Mutating a nanobody against coenzyme PQQ synthesis protein D

The target is the bacterial protein coenzyme PQQ synthesis D: MGTNGISQESLVSQVKDIVASDIDDEKVMMSIEKGNYYGLDPVGSRVWELMEKPIKVSELIGALLGRYEVDRQTCEEDVLAFLRELHEAGIVRIEG

The starting nanobody, numbered sequentially along its chain, is: EVQLVESGGGLVQAGGSLRLSCVASGITVSTSRIAWYRQPPGNERDWVATIQPGLMTYADSVKGRFTVSRDNAKNTLYLQMNSLEPEDTATYYCWDQRNQIWGQGTLVTVSS

Here is the predicted structure of the unmutated complex.
């Protein structure tokens, strides 16, 4: 199967029980359940913060396009890849 | 043509630090998924860390000690290795997932 389960219409949020620490404009996160570590660069940290409450992926993309100088296609591809990785890791939840 | 060139390897004492570089050409590191692997003498290559847009992930054996980062202006990835142990002795490679290209490797030897 080649489906990823996440689209621009998906509603996404942070899974609970993630400990995050800020270092400048980046984050270091740990999953309490699995003990895995993740680093988020400044843009990844912003995406994470926007998911504190459920948000549609298209709205995430729109927020990033309004804040950063990046073309739409690149932003869309990067956000979806980022979310797919975190969802596979069990730290991003797809609602609904 | 995609090329990855590692450097910064050498001999270091246990407890020391070392910073490896992976200079890329033919791809843009800021939009790529690139991993560090290491091959201890006489053993298979083991995954160490991956960097992709927004996210860095680490193997259990190195978390808390190793940090992966990039310098987009130099199109270069870094692996900062702290609190080195003799078990970290290996040839370190970077690997580009999209093109399935390996660098030539850089040798790290950690002495007790």
């Amino acid at each position: 199967m080649g489906t990823n389960g996440i689209s621009q219409e998906s509603l996404v949020s942070q899974v609970k029980d993630i400990v995050a620490s800020d270092i400048d404009d980046e984050k270091v996160m740990m999953s309490i359940e699995k003990g895995n570590y993740y680093g988020l660069d400044p843009v990844g940290s912003r995406v994470w913060e926007l998911m504190e409450k459920p948000i549609k992926v298209s709205e995430l993309i729109g927020a990033l396009l309004g804040r950063y100088e990046v073309d739409r296609q690149t932003c869309e591809e990067d956000v979806l890849a980022f979310l797919r990785e975190l969802h596979e890791a069990g730290i991003v939840r797809i609602e609904g | 043509e995609v090329q990855l060139v590692e450097s910064g390897g050498g001999l270091v004492q246990a407890g020391g630090s070392l910073r490896l570089s992976c200079v890329a050409s033919g791809i843009t590191v800021s939009t790529s998924r690139i991993a560090w692997y290491r091959q201890p003498p006489g053993n298979e290559r083991d995954w160490v860390a991956t960097i992709q847009p927004g996210l860095m992930t680490y193997a259990d054996s190195v978390k808390g000690r190793f940090t992966v980062s990039r310098d987009n202006a130099k199109n270069t990835l870094y692996l900062q290795m702290n609190s080195l142990e003799p078990e970290d002795t290996a040839t370190y490679y970077c690997w580009d997932q999209r093109n399935q290209i390996w660098g030539q490797g850089t040798l790290v030897t950690v002495s007790s």

All structures and binding effects here are computed rather than measured, and the predictions may be mistaken.

1. The mutation Q52R replaces a glutamine in the binder's CDR2 loop that rests against the target's Glu85. In which direction does it push predicted binding? Steeply downward, and the starting design stays. The model finds no reliable way to dock the variant, so there are no contacts to explain the drop. Arginine beside glutamate looks attractive, but the binder's Arg33 already pairs with Glu85, and another long, positive side chain may crowd the spot.

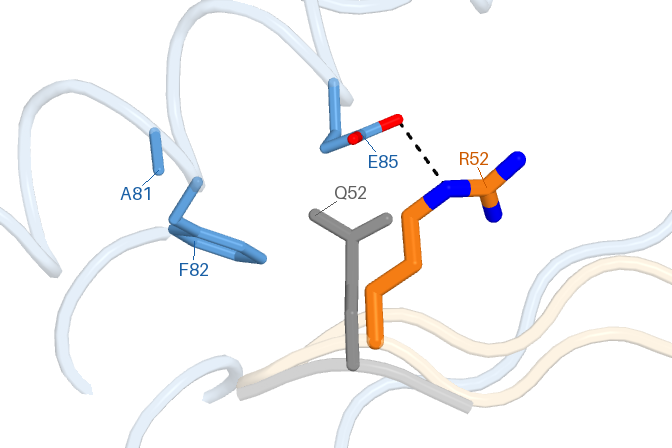
Q52R is shown near the target's Ala81, Phe82 and Glu85, with the old side chain gray, the new one orange and target residues blue. Only one of the repeated predictions is pictured each time, with dashes for its possible hydrogen bonds; a bond that most other predictions lack is treated as absent in the text.

2. The binder's Gly54, also in CDR2, has no side chain and forms backbone hydrogen bonds with the target's Asp41. What is the predicted effect of G54F on binding? Positive, and this variant becomes the best design so far. Phe54 keeps those bonds and settles against the target's Val43, Gly44, Asp78, Val79 and Phe82. The ring probably fills a largely hydrophobic hollow between helices that glycine leaves empty, shielding greasy surface from water.

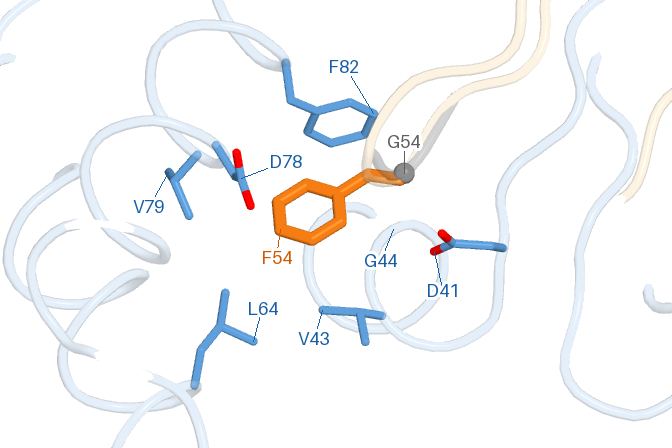
G54F is shown with the target's Asp41, Val43, Gly44, Asp78, Val79 and Phe82.

3. Next door, the binder's Pro53 lies against the target's Asp78. Is P53N predicted to favour or disfavour binding? It disfavours binding and is dropped. Asn53 still touches Asp78, but the binder's Phe54 trades a hydrogen bond to the target's Asp41 for simple contact and loses Val79, while the binder's Leu55 slips away from the target's Glu85. Proline's ring restricts the backbone, so it may be holding its neighbours in position.

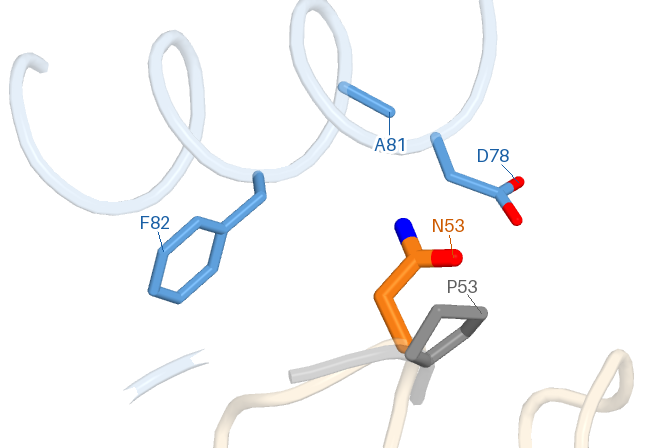
P53N is shown with the target's Asp78, Ala81 and Phe82.

4. At the far end of CDR2, the binder's Tyr58 leans on the target's Tyr37. Suppose someone claims that Y58W binds better than the best design so far: do the predictions agree? They disagree; it is expected to bind worse and is set aside. Trp58 touches the target's Tyr38 and Gly39 instead of Tyr37. The larger ring system seems to sit differently along this strand, and its new contacts apparently do not repay the lost tyrosine pairing.

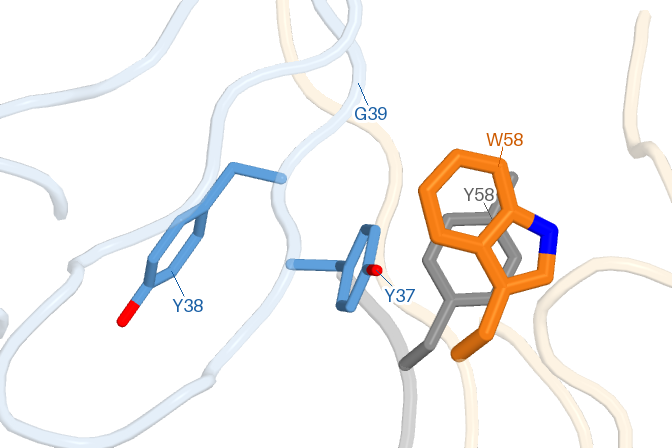
Y58W is shown with the target's Tyr37, Tyr38 and Gly39.

5. P53S puts a small polar residue in place of the binder proline that touches the target's Asp78. Is it harmful or helpful to the modelled complex? Very harmful, so proline stays. Ser53 only grazes the target's Asp41 and Ala81, and the binder's Phe54 again loses a hydrogen bond to Asp41 and its contact with Val79. Serine probably loosens the loop as asparagine does, while also giving up the contact with Asp78.

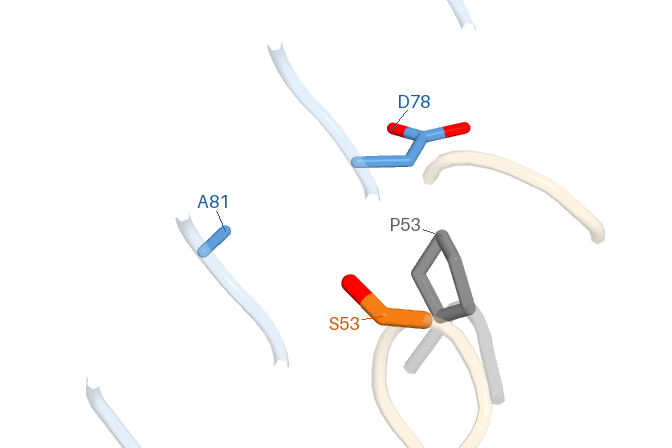
P53S is shown with the target's Asp78 and Ala81.

6. In CDR1, the binder's Thr31 just brushes the target's Thr74. Would the T31D variant be expected to bind less well than the best design so far? No, about as well, and the mutation is not kept. Asp31 makes no lasting contact with the target. This position seems to lie at the rim of the interface, where a charge can face water at little cost and for little gain.

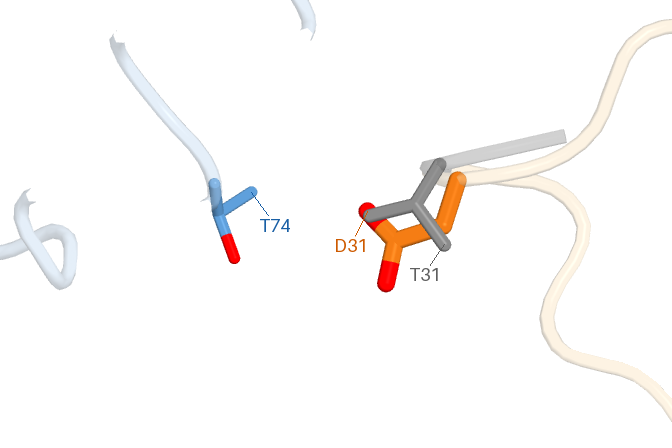
T31D is shown with the target's Thr74.

7. The binder's Met56, in CDR2, forms a backbone hydrogen bond with the target's Gly39 and lies across Gly39, Leu40 and Asp41. Which way does M56K move predicted binding? Sharply downward, so methionine remains. Lys56 keeps its hold on Gly39 and gains a salt bridge with the target's Glu26, but leaves Leu40 and Asp41. Elsewhere, the binder's Tyr58 gains a backbone bond with the target's Tyr37, and the binder's Lys63 loses its bond to the target's Gly35. An exposed salt bridge is often worth little, and here it probably cannot replace methionine's nonpolar cover of the strand.

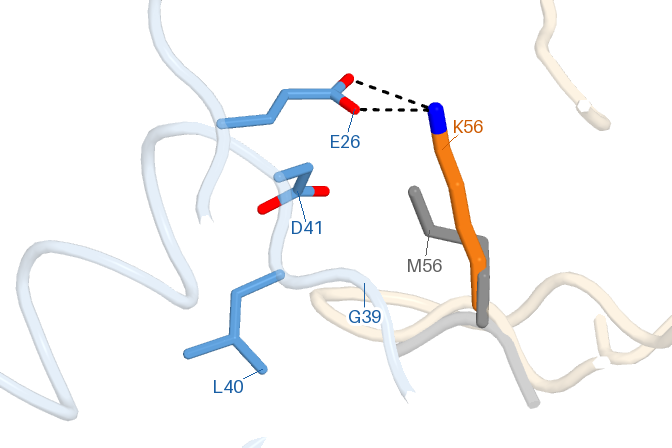
M56K is shown with the target's Glu26, Gly39, Leu40 and Asp41.

8. P53R places a positive charge where the binder's proline meets the target's negatively charged Asp78. What is its computed effect on binding? Negative, and it is discarded. Arg53 does keep the contact with Asp78 and even forms a salt bridge with it, so the contacts alone do not explain the decline. As with asparagine and serine, the likely cost is the loss of proline's stiffness.

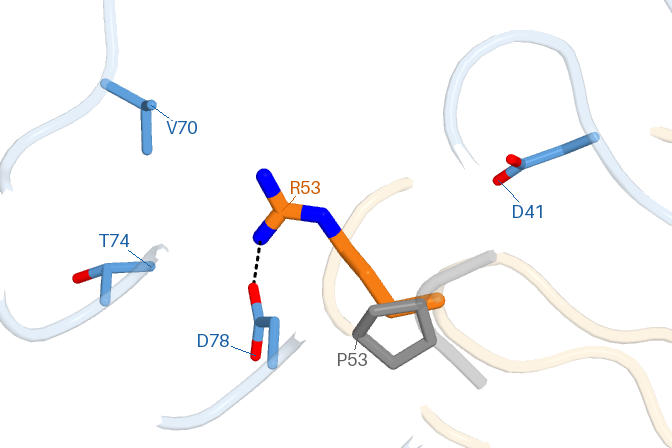
P53R is shown with the target's Asp41, Val70, Thr74 and Asp78.

9. The binder's Arg33, in CDR1, forms a salt bridge with the target's Glu85. Does R33K favour or disfavour binding in the model? It does neither, and arginine is retained. Lys33 makes the same salt bridge. Either long, positive side chain can evidently reach Glu85, which suggests that the particular shape of arginine's tip is unimportant here.

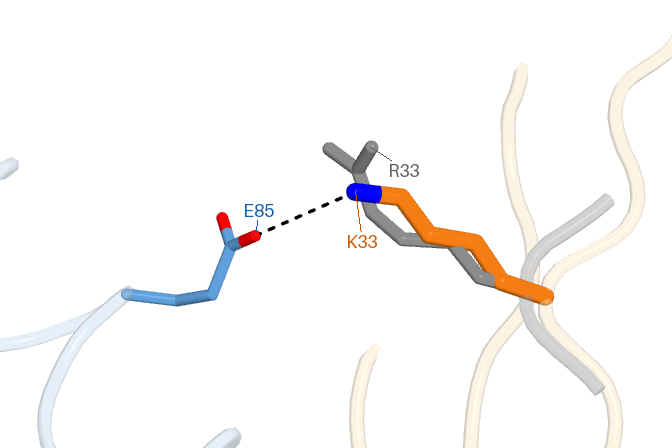
R33K is shown with the target's Glu85.

10. The binder's Phe54 bonds to the target's Asp41 through its backbone and rests its ring on Val43, Gly44, Asp78, Val79 and Phe82. Would you agree that F54P makes a better binder than the best design so far? The prediction says no; it binds far worse, and Phe54 stays. No trustworthy docked structure emerges. Proline lacks a backbone NH to donate a hydrogen bond and cannot reach as far as a phenyl ring, so it may spoil both the link to Asp41 and the filling of the hollow.

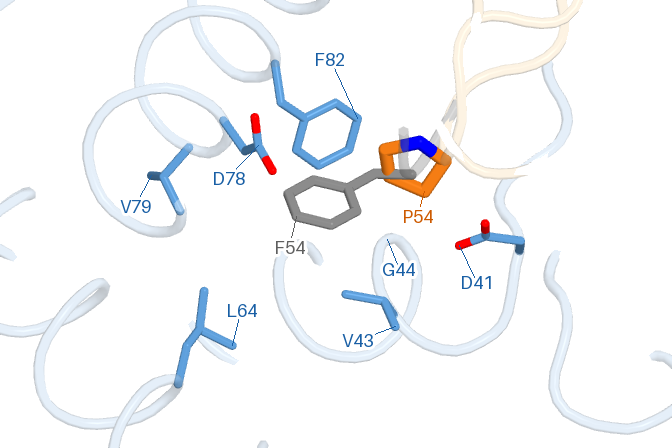
F54P is shown with the target's Asp41, Val43, Gly44, Asp78, Val79 and Phe82.

11. Y58L swaps the binder tyrosine that leans on the target's Tyr37 for a smaller, nonaromatic residue. Does it harm or help the predicted complex? It harms it, and is not carried forward. Leu58 forms a backbone hydrogen bond with Tyr37 but no longer nestles against it. In the binder's framework, Trp47 picks up the target's Asn36, and Lys63 lets go of the target's Gly35. Leucine and tryptophan both lose the snug contact with Tyr37, which suggests that tyrosine has the shape that suits this spot.

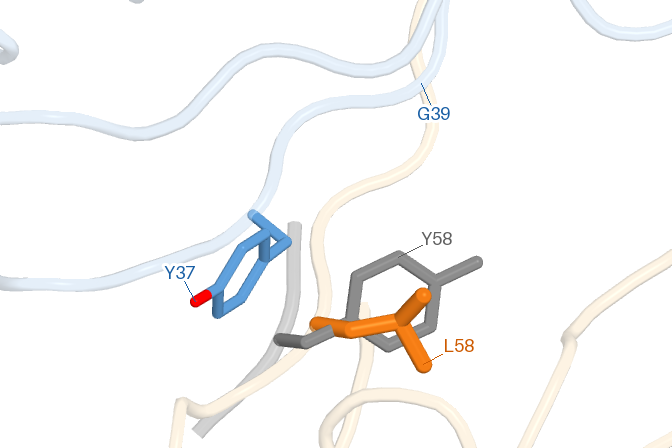
Y58L is shown with the target's Tyr37 and Gly39.

12. In the middle of CDR2, the binder's Leu55 sits among the target's Tyr38, Phe82, Glu85 and Leu86. Would L55T be predicted to bind less well than the best design so far? Yes, much less well, and it is dropped. The variant cannot be placed on the target with any confidence. Threonine is shorter and more polar than leucine, so it plausibly leaves this mostly hydrophobic pocket underfilled.

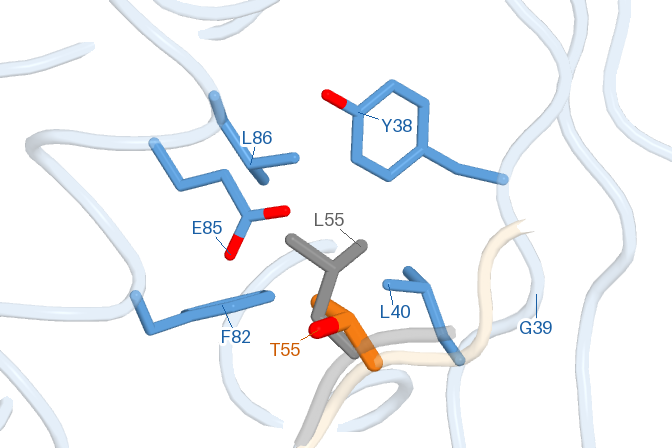
L55T is shown with the target's Tyr38, Phe82, Glu85 and Leu86.

13. L55R gives the same binder position a long, positive side chain, where leucine touches the target's acidic Glu85 as well as Tyr38, Phe82 and Leu86. In which direction does predicted binding go? Far downward, so leucine stays. Again the model settles on no dependable arrangement. Taking arginine's charge out of water and placing it among aromatic and aliphatic side chains probably costs more than Glu85 could return.

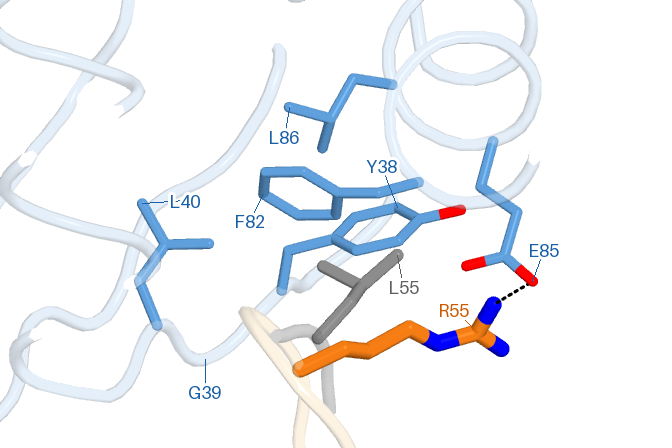
L55R is shown with the target's Tyr38, Phe82, Glu85 and Leu86.

14. L55K offers a slimmer, flexible side chain in place of the binder leucine lodged between the target's Tyr38, Phe82, Glu85 and Leu86. What is the expected effect on binding? Strongly negative, and the best design so far is unchanged. This variant also lacks a credible binding position. With lysine faring like arginine, the trouble seems to be a charge in the pocket, more than the shape of the group that carries it.

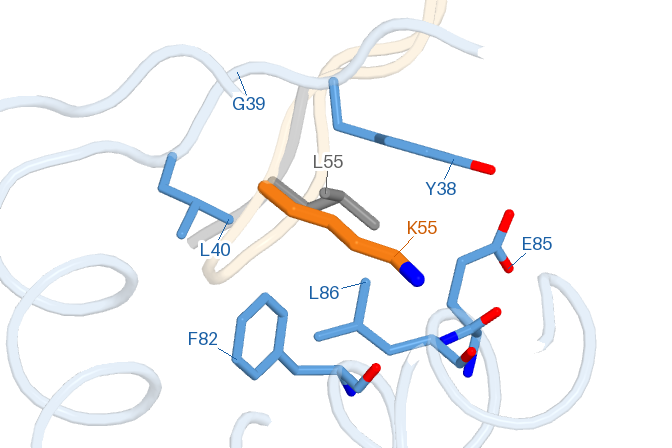
L55K is overlaid on the earlier design's pose, with the target's Tyr38, Phe82, Glu85 and Leu86.

15. F54V puts a small hydrophobic residue in place of the binder ring that spans the target's Val43, Gly44, Asp78, Val79 and Phe82. Is binding predicted to be favoured or disfavoured? Heavily disfavoured, so phenylalanine is kept. The model yields no convincing complex. Lost bulk is unlikely to be the whole reason, because the starting design docks with glycine here. Valine branches right beside the backbone and may hinder the loop shape needed for bonding to the target's Asp41, while being too short to fill the hollow.

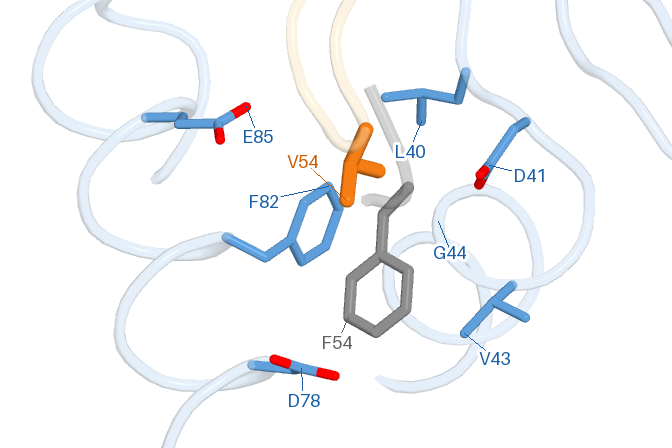
F54V is shown with the target's Asp41, Val43, Gly44, Asp78 and Phe82.

16. L55Y brings an aromatic ring to the spot where the binder's leucine meets the target's Tyr38, Phe82, Glu85 and Leu86. Does the claim that it outbinds the best design so far hold up? No; predicted binding is about equal, and leucine remains. Tyr55 touches Tyr38, Phe82 and Glu85 but not Leu86, and the binder's Arg33 loses its salt bridge with Glu85. The pocket seems to accept a large, uncharged side chain, whose broad ring may offset those losses.

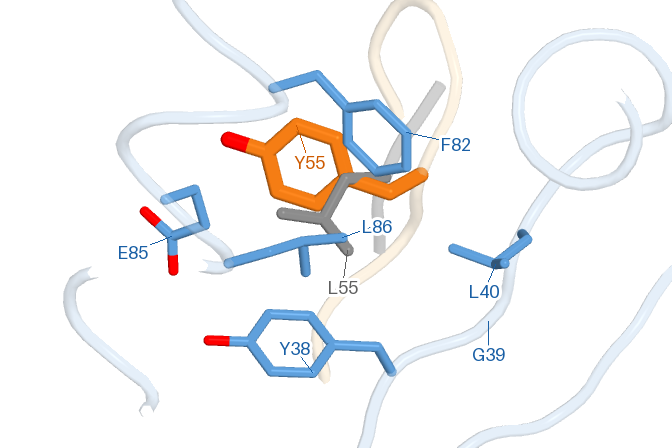
L55Y is shown with the target's Tyr38, Phe82, Glu85 and Leu86.

17. L55E places a side chain of similar size but negative charge where the binder's leucine contacts the target's Tyr38, Phe82, Glu85 and Leu86. Is that harmful or helpful to the computed complex? Severely harmful, and it is discarded. The variant has no well-defined docked position. Glutamate would probably face both the cost of burying a charge and repulsion from Glu85.

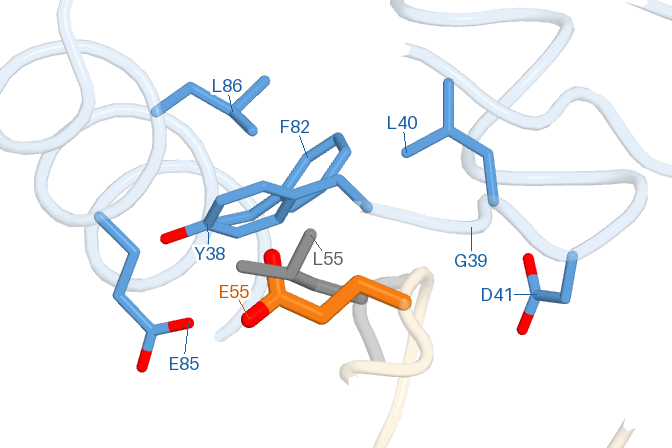
L55E is shown with the target's Tyr38, Phe82, Glu85 and Leu86.

18. P53F replaces the binder proline beside the target's Asp78 with a large hydrophobic ring. Should we expect it to bind less well than the best design so far? Yes, far less well, so Pro53 stays. No reliable complex is found, leaving no contacts to inspect. Like the other replacements here, phenylalanine gives up proline's restraint on the backbone, and its bulk may also be hard to fit next to the binder's Phe54.

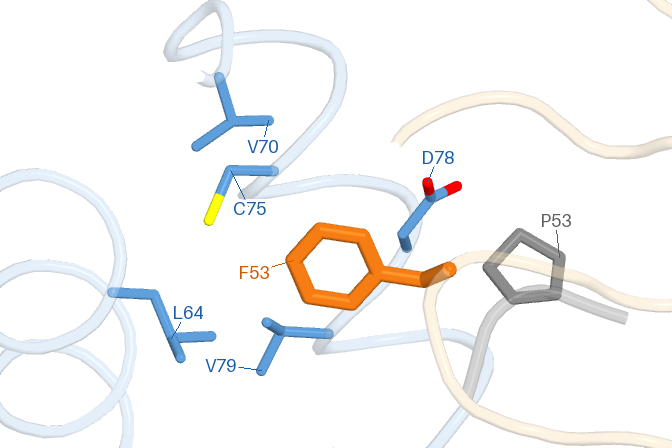
P53F is shown with the target's Leu64, Val70, Cys75, Asp78 and Val79.

19. The binder's Thr57, in CDR2, lies against the target's Tyr38. Which way does T57I push predicted binding? Upward, and it becomes the best design so far. Ile57 keeps Tyr38 and also reaches the target's Glu85. The binder's Trp47 now touches the target's Asn36, its Asp60 touches the target's Tyr37, and its Tyr58 gains a backbone bond with Tyr37, while its Lys63 loses the bond to the target's Gly35. Several of these shifts also occur with Y58L, so the likelier source of the gain is isoleucine itself. It keeps threonine's strand-friendly branching and offers more nonpolar surface to Tyr38.

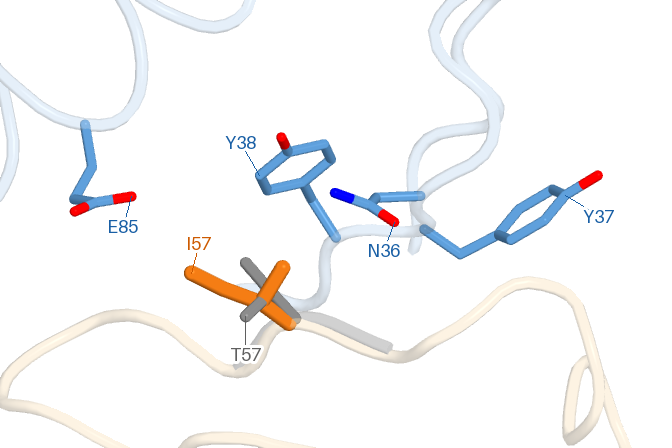
T57I is shown with the target's Asn36, Tyr37, Tyr38 and Glu85.

The best design overall carries G54F and T57I. It is predicted to bind far better than the starting nanobody, with moderate confidence in the modelled interface.

Its sequence is: EVQLVESGGGLVQAGGSLRLSCVASGITVSTSRIAWYRQPPGNERDWVATIQPFLMIYADSVKGRFTVSRDNAKNTLYLQMNSLEPEDTATYYCWDQRNQIWGQGTLVTVSS

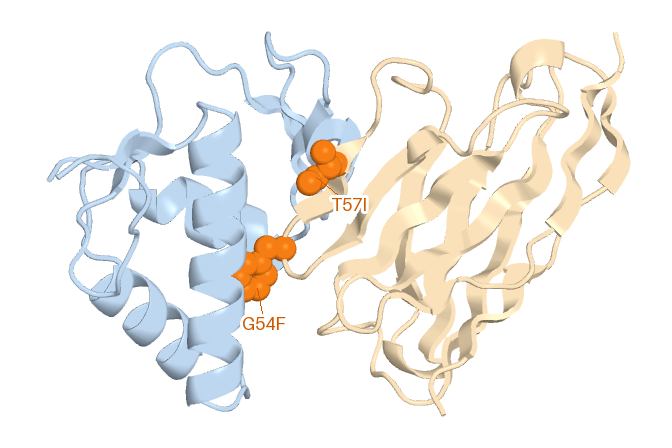
The whole final complex is shown with the target pale blue, the binder pale orange and the side chains that differ from the start as orange spheres.

The predictions favour a binder whose CDR2 runs along the target's Tyr37 to Asp41, held by backbone hydrogen bonds from binder positions 54, 56 and 58, with hydrophobic side chains reaching toward the neighbouring helices. They favour phenylalanine at 54 for the hollow by the target's Val43, Val79 and Phe82, and leucine or tyrosine at 55 for the pocket by Tyr38 and Phe82. Around these, they prefer proline at 53, methionine at 56, isoleucine at 57 against the target's Tyr38, and tyrosine at 58 against its Tyr37.

Polar contacts surround this core. Arginine or lysine at binder position 33 pairs with the target's Glu85, and the binder's Arg70 pairs with the target's Asp41. The binder's Asp60 and Lys63 hydrogen-bond to the target's Tyr37, though neither they nor Arg70 are tested by mutation. Binder position 31 appears to matter little.

The predictions advise against replacing Pro53, putting valine or proline at 54, placing threonine or a charge at 55, and using tryptophan or leucine at 58. They also discourage chasing the target's acidic residues with positive charges at 52, 53, 55 or 56: each such mutation lowers predicted binding, even when a salt bridge forms.